Shaping a nanobody against a RelE/ParE family toxin

The target is a RelE/ParE family toxin from a type II toxin-antitoxin system of Thermaceae, or possibly one domain of it.

Its sequence is: MAANYQVLLYEDAKGRSQIKSWLEELKQTNPSLYAKARWMLKELLPTIGPDLKEPWAKHIEGPVWELRHRSGIRIYYWRQEKTVFVAAAGEVKQRDKADRELIDYALRAYTELNSED

The site considered here includes the toxin's helical residues S32, A35, K36, W39, E43 and I48, strand residue H69, and loop residues M1, A2, D51, K53, P55, W56 and R70.

The binder is a nanobody that begins as: DVQLVESGGGLVQAGGSLRLSCAASGFTFDDSFEYWGRQAPGKGREWVSGIDNDDGSTAYAKSVKGRFTISRDNAKNTLYLQMNNLKPEDTALYYCARRDFDGAGFTYWGQGTQVTVSS

A model of the two together, with the target as the first chain:
């Protein structure tokens, strides 16, 4: 199926990326969850785009949204342009409080990408 | 190794109804996502509706919400799309797709079934 939206993975100015490092860790430690995370990024979000809502996506704070899967996967993203999303951070939910650090990371990533011209 | 075959398309008057079926054959997994897409002549592909077979949750494109219902019969390994109050703009080739998360992890596609809604 042709995707109507592009999803980019965030990197900071030094090329560091929580989302890419997390995906690489998953690939090595839990291939089944890695496959689900890749599908969420390469098919689910690009195909459904801004119509994606609960239970598969939830607005969190400011521009930041959360892709959700019952396996525990959470991916934090925002809409950068009309047809472009950026995913900045991901996790497999193991505890109730892990969200704040990654939400803050995603908010800082959004600000850095959009703050300077 | 999974094959998807759509059926139930045809010619129908505006305001009418059709039910599309997508029969899966071969080995499949419970942990999967299935969806319907459509493509009108000369236009890009459009996502229509999806169902997460893990928890039964569903979603719909704005253009079809309230008129179309996605459902699944696990015993028959068949996905359905009930289309009510059809409009000429619903005219398209409708295809199903399935993503299995276990096994090889491929997305499988059907060949499509034509729906034509006359005004």

Numbering runs sequentially along each chain and follows no antibody scheme. Every structure, and every verdict on whether a swap helps or harms binding, is computed rather than measured. Each variant is built on and compared with the working design, the best so far. At first this is the starting nanobody, which cannot be placed on the toxin with confidence.

What happens with D55S and S57A in the binder's CDR2, where neither original residue has a reliable contact? The variant is a poorer predicted binder. Its position is also uncertain, so contacts cannot explain the result, and both swaps are set aside.

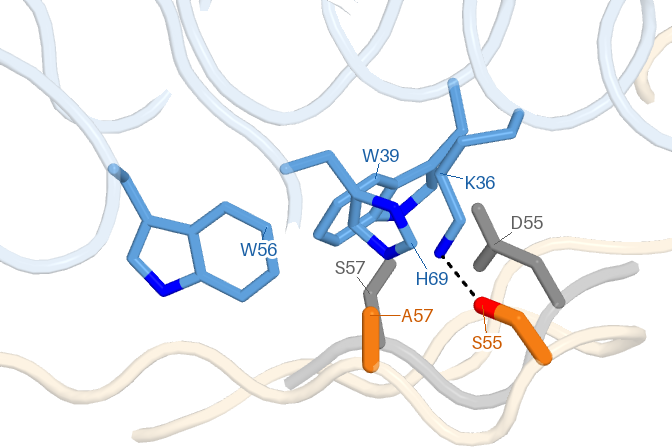
S57A and D55S are shown with target K36, W39, W56 and H69, with old side chains in gray, new ones in orange and target residues in blue. Dashes in these pictures mark polar contacts in a single prediction; only those that persist from model to model count as bonds in the text.

How does the same unplaced nanobody respond to F33Y in CDR1 with F101L and T107R in CDR3? It underperforms in silico. An added hydroxyl, a lost ring and a new positive charge yield no trustworthy pose to interpret, and the starting sequence remains the working design.

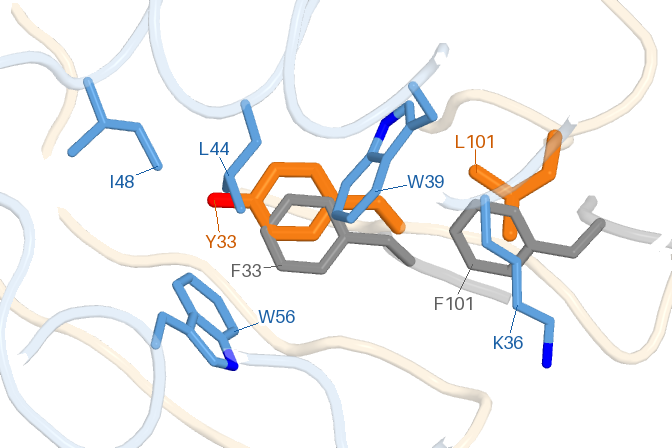
F33Y and F101L are shown with target K36, W39, L44, I48 and W56.

What about D54P and S57A in CDR2 with T107K in CDR3, again with no earlier contacts to go on? The predicted effect is positive, and all three are kept. A pose emerges in which binder A57 rests against target P55 and W56, binder K107 forms a salt bridge with target E43, and binder P54 grazes target R70. A small nonpolar group suits those rings, and lysine complements glutamate, but no swap can take sole credit. Indeed, S57A and a positive charge at 107 each appeared in a disfavored variant.

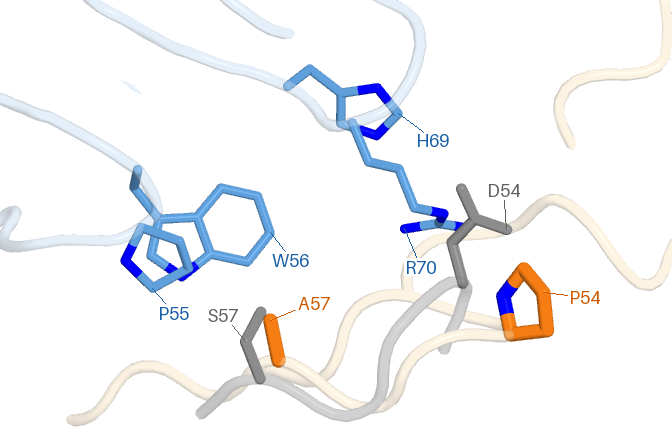
S57A and D54P are shown with target P55, W56, H69 and R70.

Can S32A in CDR1 and D102A in CDR3 matter, when neither old residue consistently touches the toxin? The pair is favored by the calculation and carried forward. Binder A32 only brushes target R70, and A102 has no lasting partner. Elsewhere, framework K65 comes near target K53, an unpromising meeting of like charges. These contacts do not explain the gain.

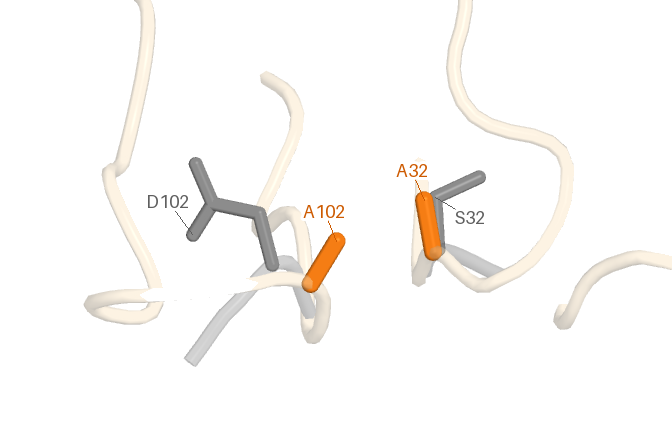
S32A and D102A are shown, with no target residue close enough to draw.

What follows from D52I and F101I? Binder D52 lies against target W56, hydrogen bonds to H69 and forms a salt bridge with R70. Binder F101 leans on target K36 and W39 and has a backbone hydrogen bond to target S32. The swaps are predicted to impair binding severely, and the pose becomes unreliable. Isoleucine offers neither aspartate's charge nor phenylalanine's flat face, so either loss could be responsible.

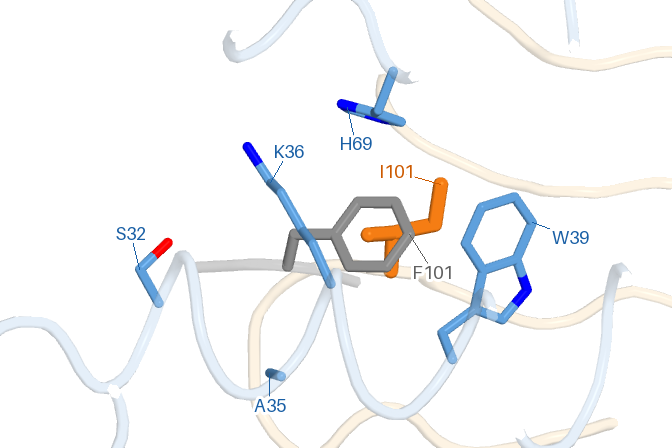
F101I is shown with target S32, A35, K36, W39 and H69.

How do F29S and P54Y fare, given that binder F29 has no steady partner and P54 now sits against target R70? The result is a better predicted binder and becomes the working design. S29 stays out of contact, while Y54 takes over the packing against target R70. Hydrogen bonds from binder D52 to target H69 and from the binder's N53 backbone to target R70 disappear. Tyrosine may give arginine a broader surface to lie on, though its effect cannot be separated from that of F29S.

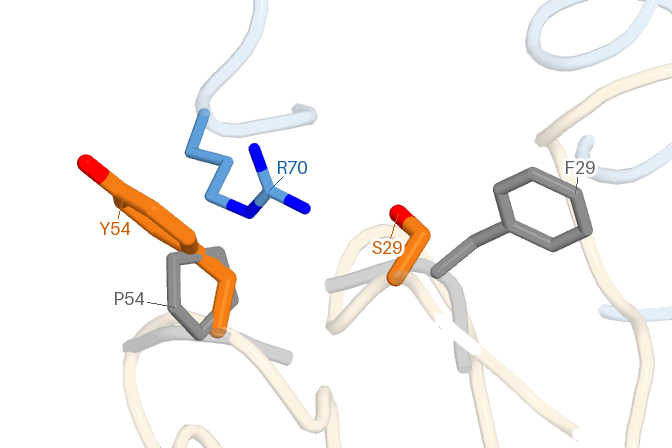
P54Y and F29S are shown with target R70.

What if Y54D, R99T and K107E arrive together? Binder Y54 contacts target R70, binder R99 lies along target W39, and both R99 and K107 form salt bridges with target E43. The calculation strongly disfavors this variant and can no longer place it reliably. A likely reason is that CDR3 gives up the positive charges facing that glutamate and presents a negative one instead.

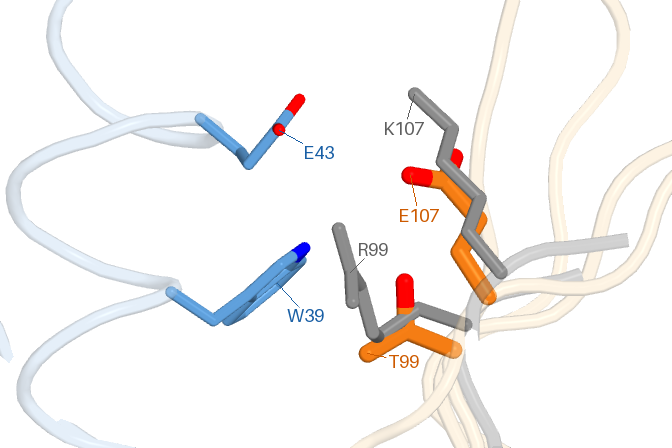
R99T and K107E are shown with target W39 and E43.

What comes of D31N and F101Y, where binder D31 pairs with the charges of target K36 and R70, and binder F101 meets target K36 and W39? The predicted effect is large and negative, with no dependable pose left. Both swaps look conservative, yet asparagine cannot make a salt bridge, and tyrosine's hydroxyl needs room and a polar partner. Either change might unsettle the interface.

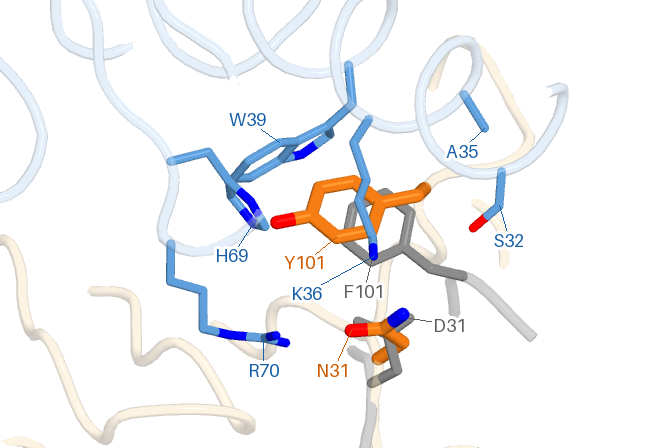
F101Y and D31N are shown with target S32, A35, K36, W39, H69 and R70.

Where do D55S, A57N and R99V lead? Binder D55 rests on target R70 and binder A57 on target P55 and W56, while binder R99 engages target W39 and E43. This variant underperforms the working design in silico. N57 keeps the same neighbors and V99 still reaches target W39, but its salt bridge is gone and S55 scarcely meets target R70. The lost charge pair and looser CDR2 packing are plausible costs.

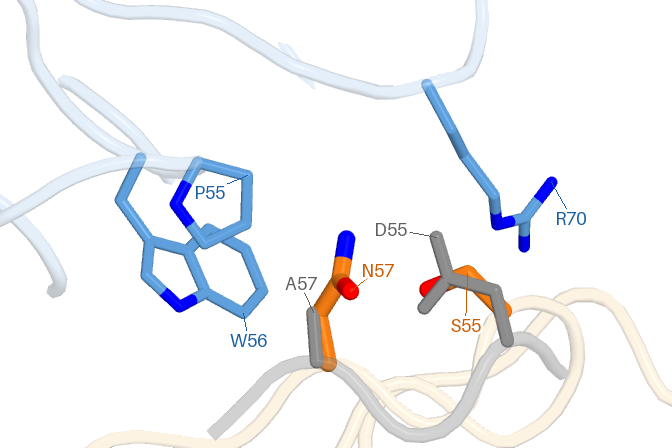
A57N and D55S are shown with target P55, W56 and R70.

What is the effect of Y54D, D55S and F106A, when binder Y54 and D55 both lie against target R70 and F106 has no regular contact? They are predicted to impair binding. D54 gains a salt bridge to target R70, S55 stays beside it, and binder D52 recovers its hydrogen bond to target H69. However, binder D31 and D52 lose their own salt bridges to that arginine, and D52 its packing there. The new acid seems to displace existing partners instead of adding to them.

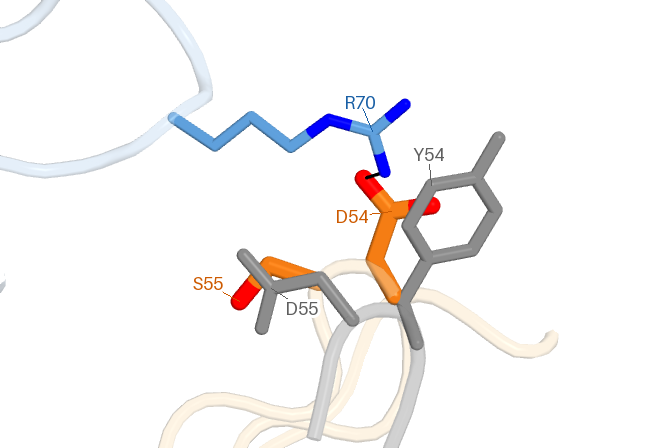
Y54D and D55S are shown with target R70.

How does CDR3 take R99Y and F101Q? Both old residues lean on target W39, with R99 also bridging to target E43 and F101 touching target K36. The variant is a much poorer predicted binder. Both new residues still meet the tryptophan, Y99 hydrogen bonds to target E43 and T47, and Q101 does so to target H69. Packing rearranges elsewhere, with binder D52 and D55 no longer resting on target R70. New hydrogen bonds apparently do not repay the loss of a charge pair and a nonpolar ring at 101.

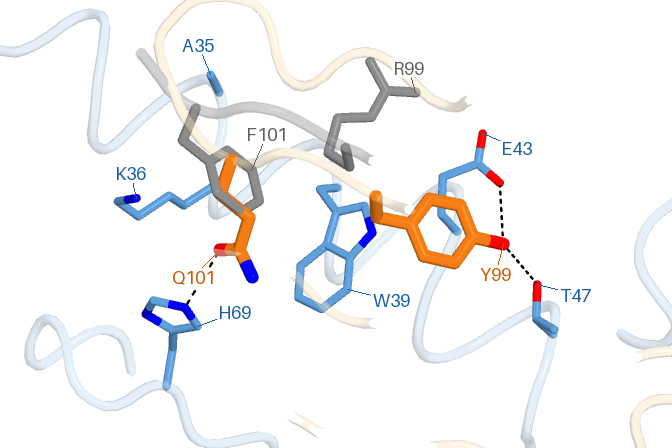
F101Q and R99Y are shown with target A35, K36, W39, E43, T47 and H69.

Does N53V alone change anything, at a CDR2 position that now has no persistent contact? It outperforms the working design in silico and is retained. The credit belongs to this one swap, yet V53 has no persistent contact either. Branched valine might steady the loop between binder D52 and Y54, but the contacts themselves offer no explanation.

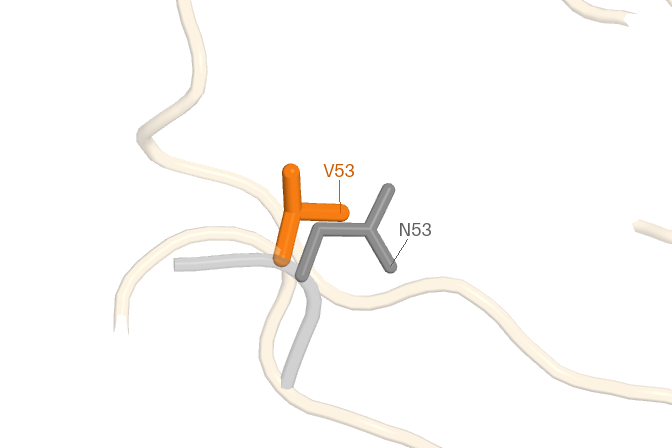
N53V is shown, with no target residue near enough to draw.

What do R99G and F101S do, with binder R99 on target W39 and E43, and binder F101 now against target A35, K36 and W39? Predicted binding falls sharply. G99 and S101 only skim the target helix. Binder F33 picks up target L44 and I48, and binder Y35 picks up T47, but CDR2 loses packing on target R70 and the backbone hydrogen bond from T58 to target W56. The small side chains probably leave the helix poorly covered.

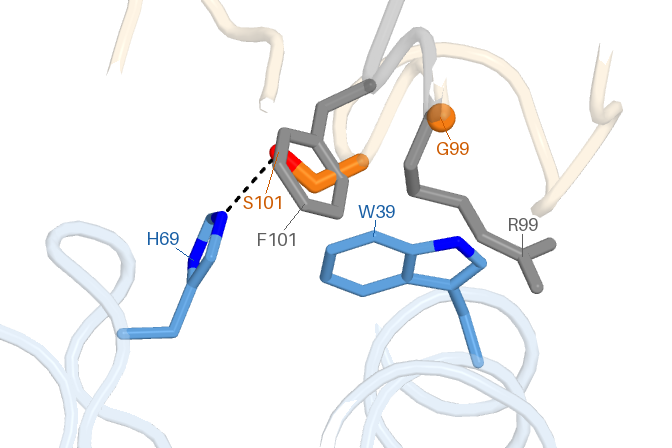
F101S and R99G are shown with target W39 and H69.

And if R99G is paired with D55Y, replacing a partner of target W39 and E43 and a neighbor of target R70? This combination is heavily disfavored by the calculation. The nanobody shifts, putting Y55 against target P55, while G99 hardly reaches target W39. Binder D30 forms a salt bridge to target R70 as binder D52 loses its own, and the T58 backbone bond breaks. The new arrangement appears to be a poor substitute, though either swap could drive the shift.

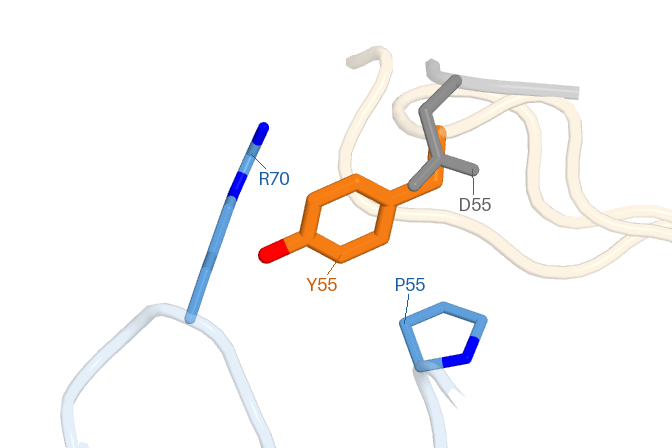
D55Y is shown with target P55 and R70.

What results from D55S with R99E, again starting from binder D55 on target R70 and binder R99 on target W39 and E43? The predicted effect is negative. E99 still lies along the tryptophan but now faces a like charge in target E43, and S55 makes only glancing contact with target R70. Retained packing, new contact between binder W47 and target T47, and a new backbone hydrogen bond between binder G103 and target S32 may explain why the setback is milder than in the glycine variants.

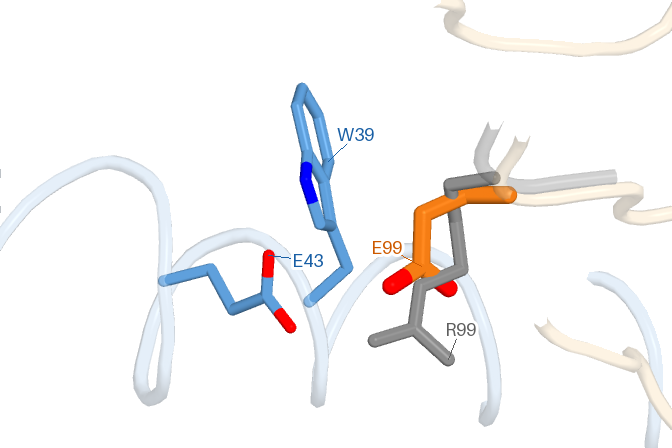
R99E is shown with target W39 and E43.

How do D52A and R99K compare with the working design, where binder D52 touches target W56 and pairs with R70, and binder R99 holds target W39 and E43? They underperform by a wide margin in silico, leaving the pose uncertain. Since lysine keeps the positive charge, suspicion falls on the missing aspartate, as it could with D52I. Arginine's shape may matter too.

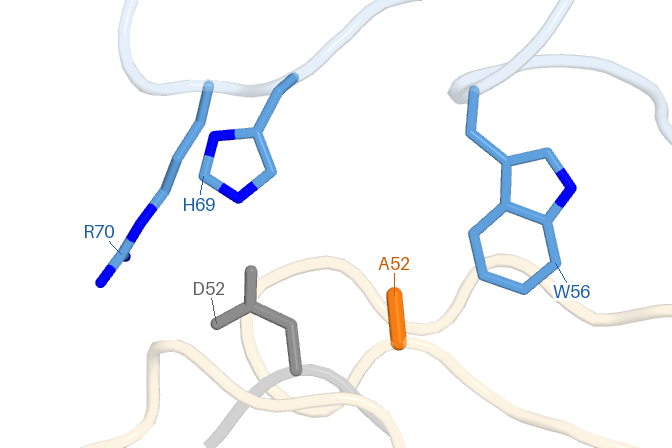
D52A is shown with target W56, H69 and R70.

The best design overall is therefore the one completed by N53V, carrying F29S, S32A, N53V, D54Y, S57A, D102A and T107K relative to the start. It is a far better predicted binder than the starting nanobody, and its interface is modelled with moderate confidence.

Its sequence is: DVQLVESGGGLVQAGGSLRLSCAASGFTSDDAFEYWGRQAPGKGREWVSGIDVYDGATAYAKSVKGRFTISRDNAKNTLYLQMNNLKPEDTALYYCARRDFAGAGFKYWGQGTQVTVSS

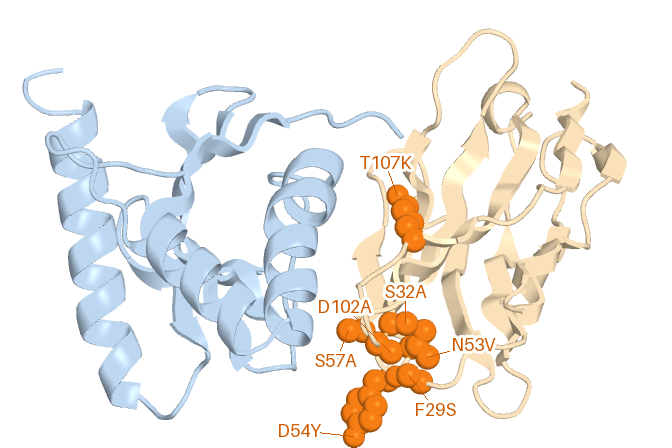
The final complex is shown with the target in pale blue, the binder in pale orange and the side chains that differ from the start as orange spheres.

The predictions favor a binder that covers the toxin's tryptophans and complements the charges around them. On the target helix, this means arginine at binder position 99 and lysine at 107 facing target E43, with phenylalanine at 101 against target A35, K36 and W39. Binder F33 spans target W39 and W56. Around target R70, they favor aspartates at binder positions 31 and 52, supported by packing from Y54 and D55. A small alanine at binder position 57 fits target P55 and W56, beside the T58 backbone hydrogen bond, and valine is preferred at 53 despite making no steady contact.

The calculations argue against neutralizing binder D31 or D52, replacing R99 or F101, facing target E43 with an acid, or crowding another acid around target R70. Those warnings all come from combined swaps, so they are less certain for any single position.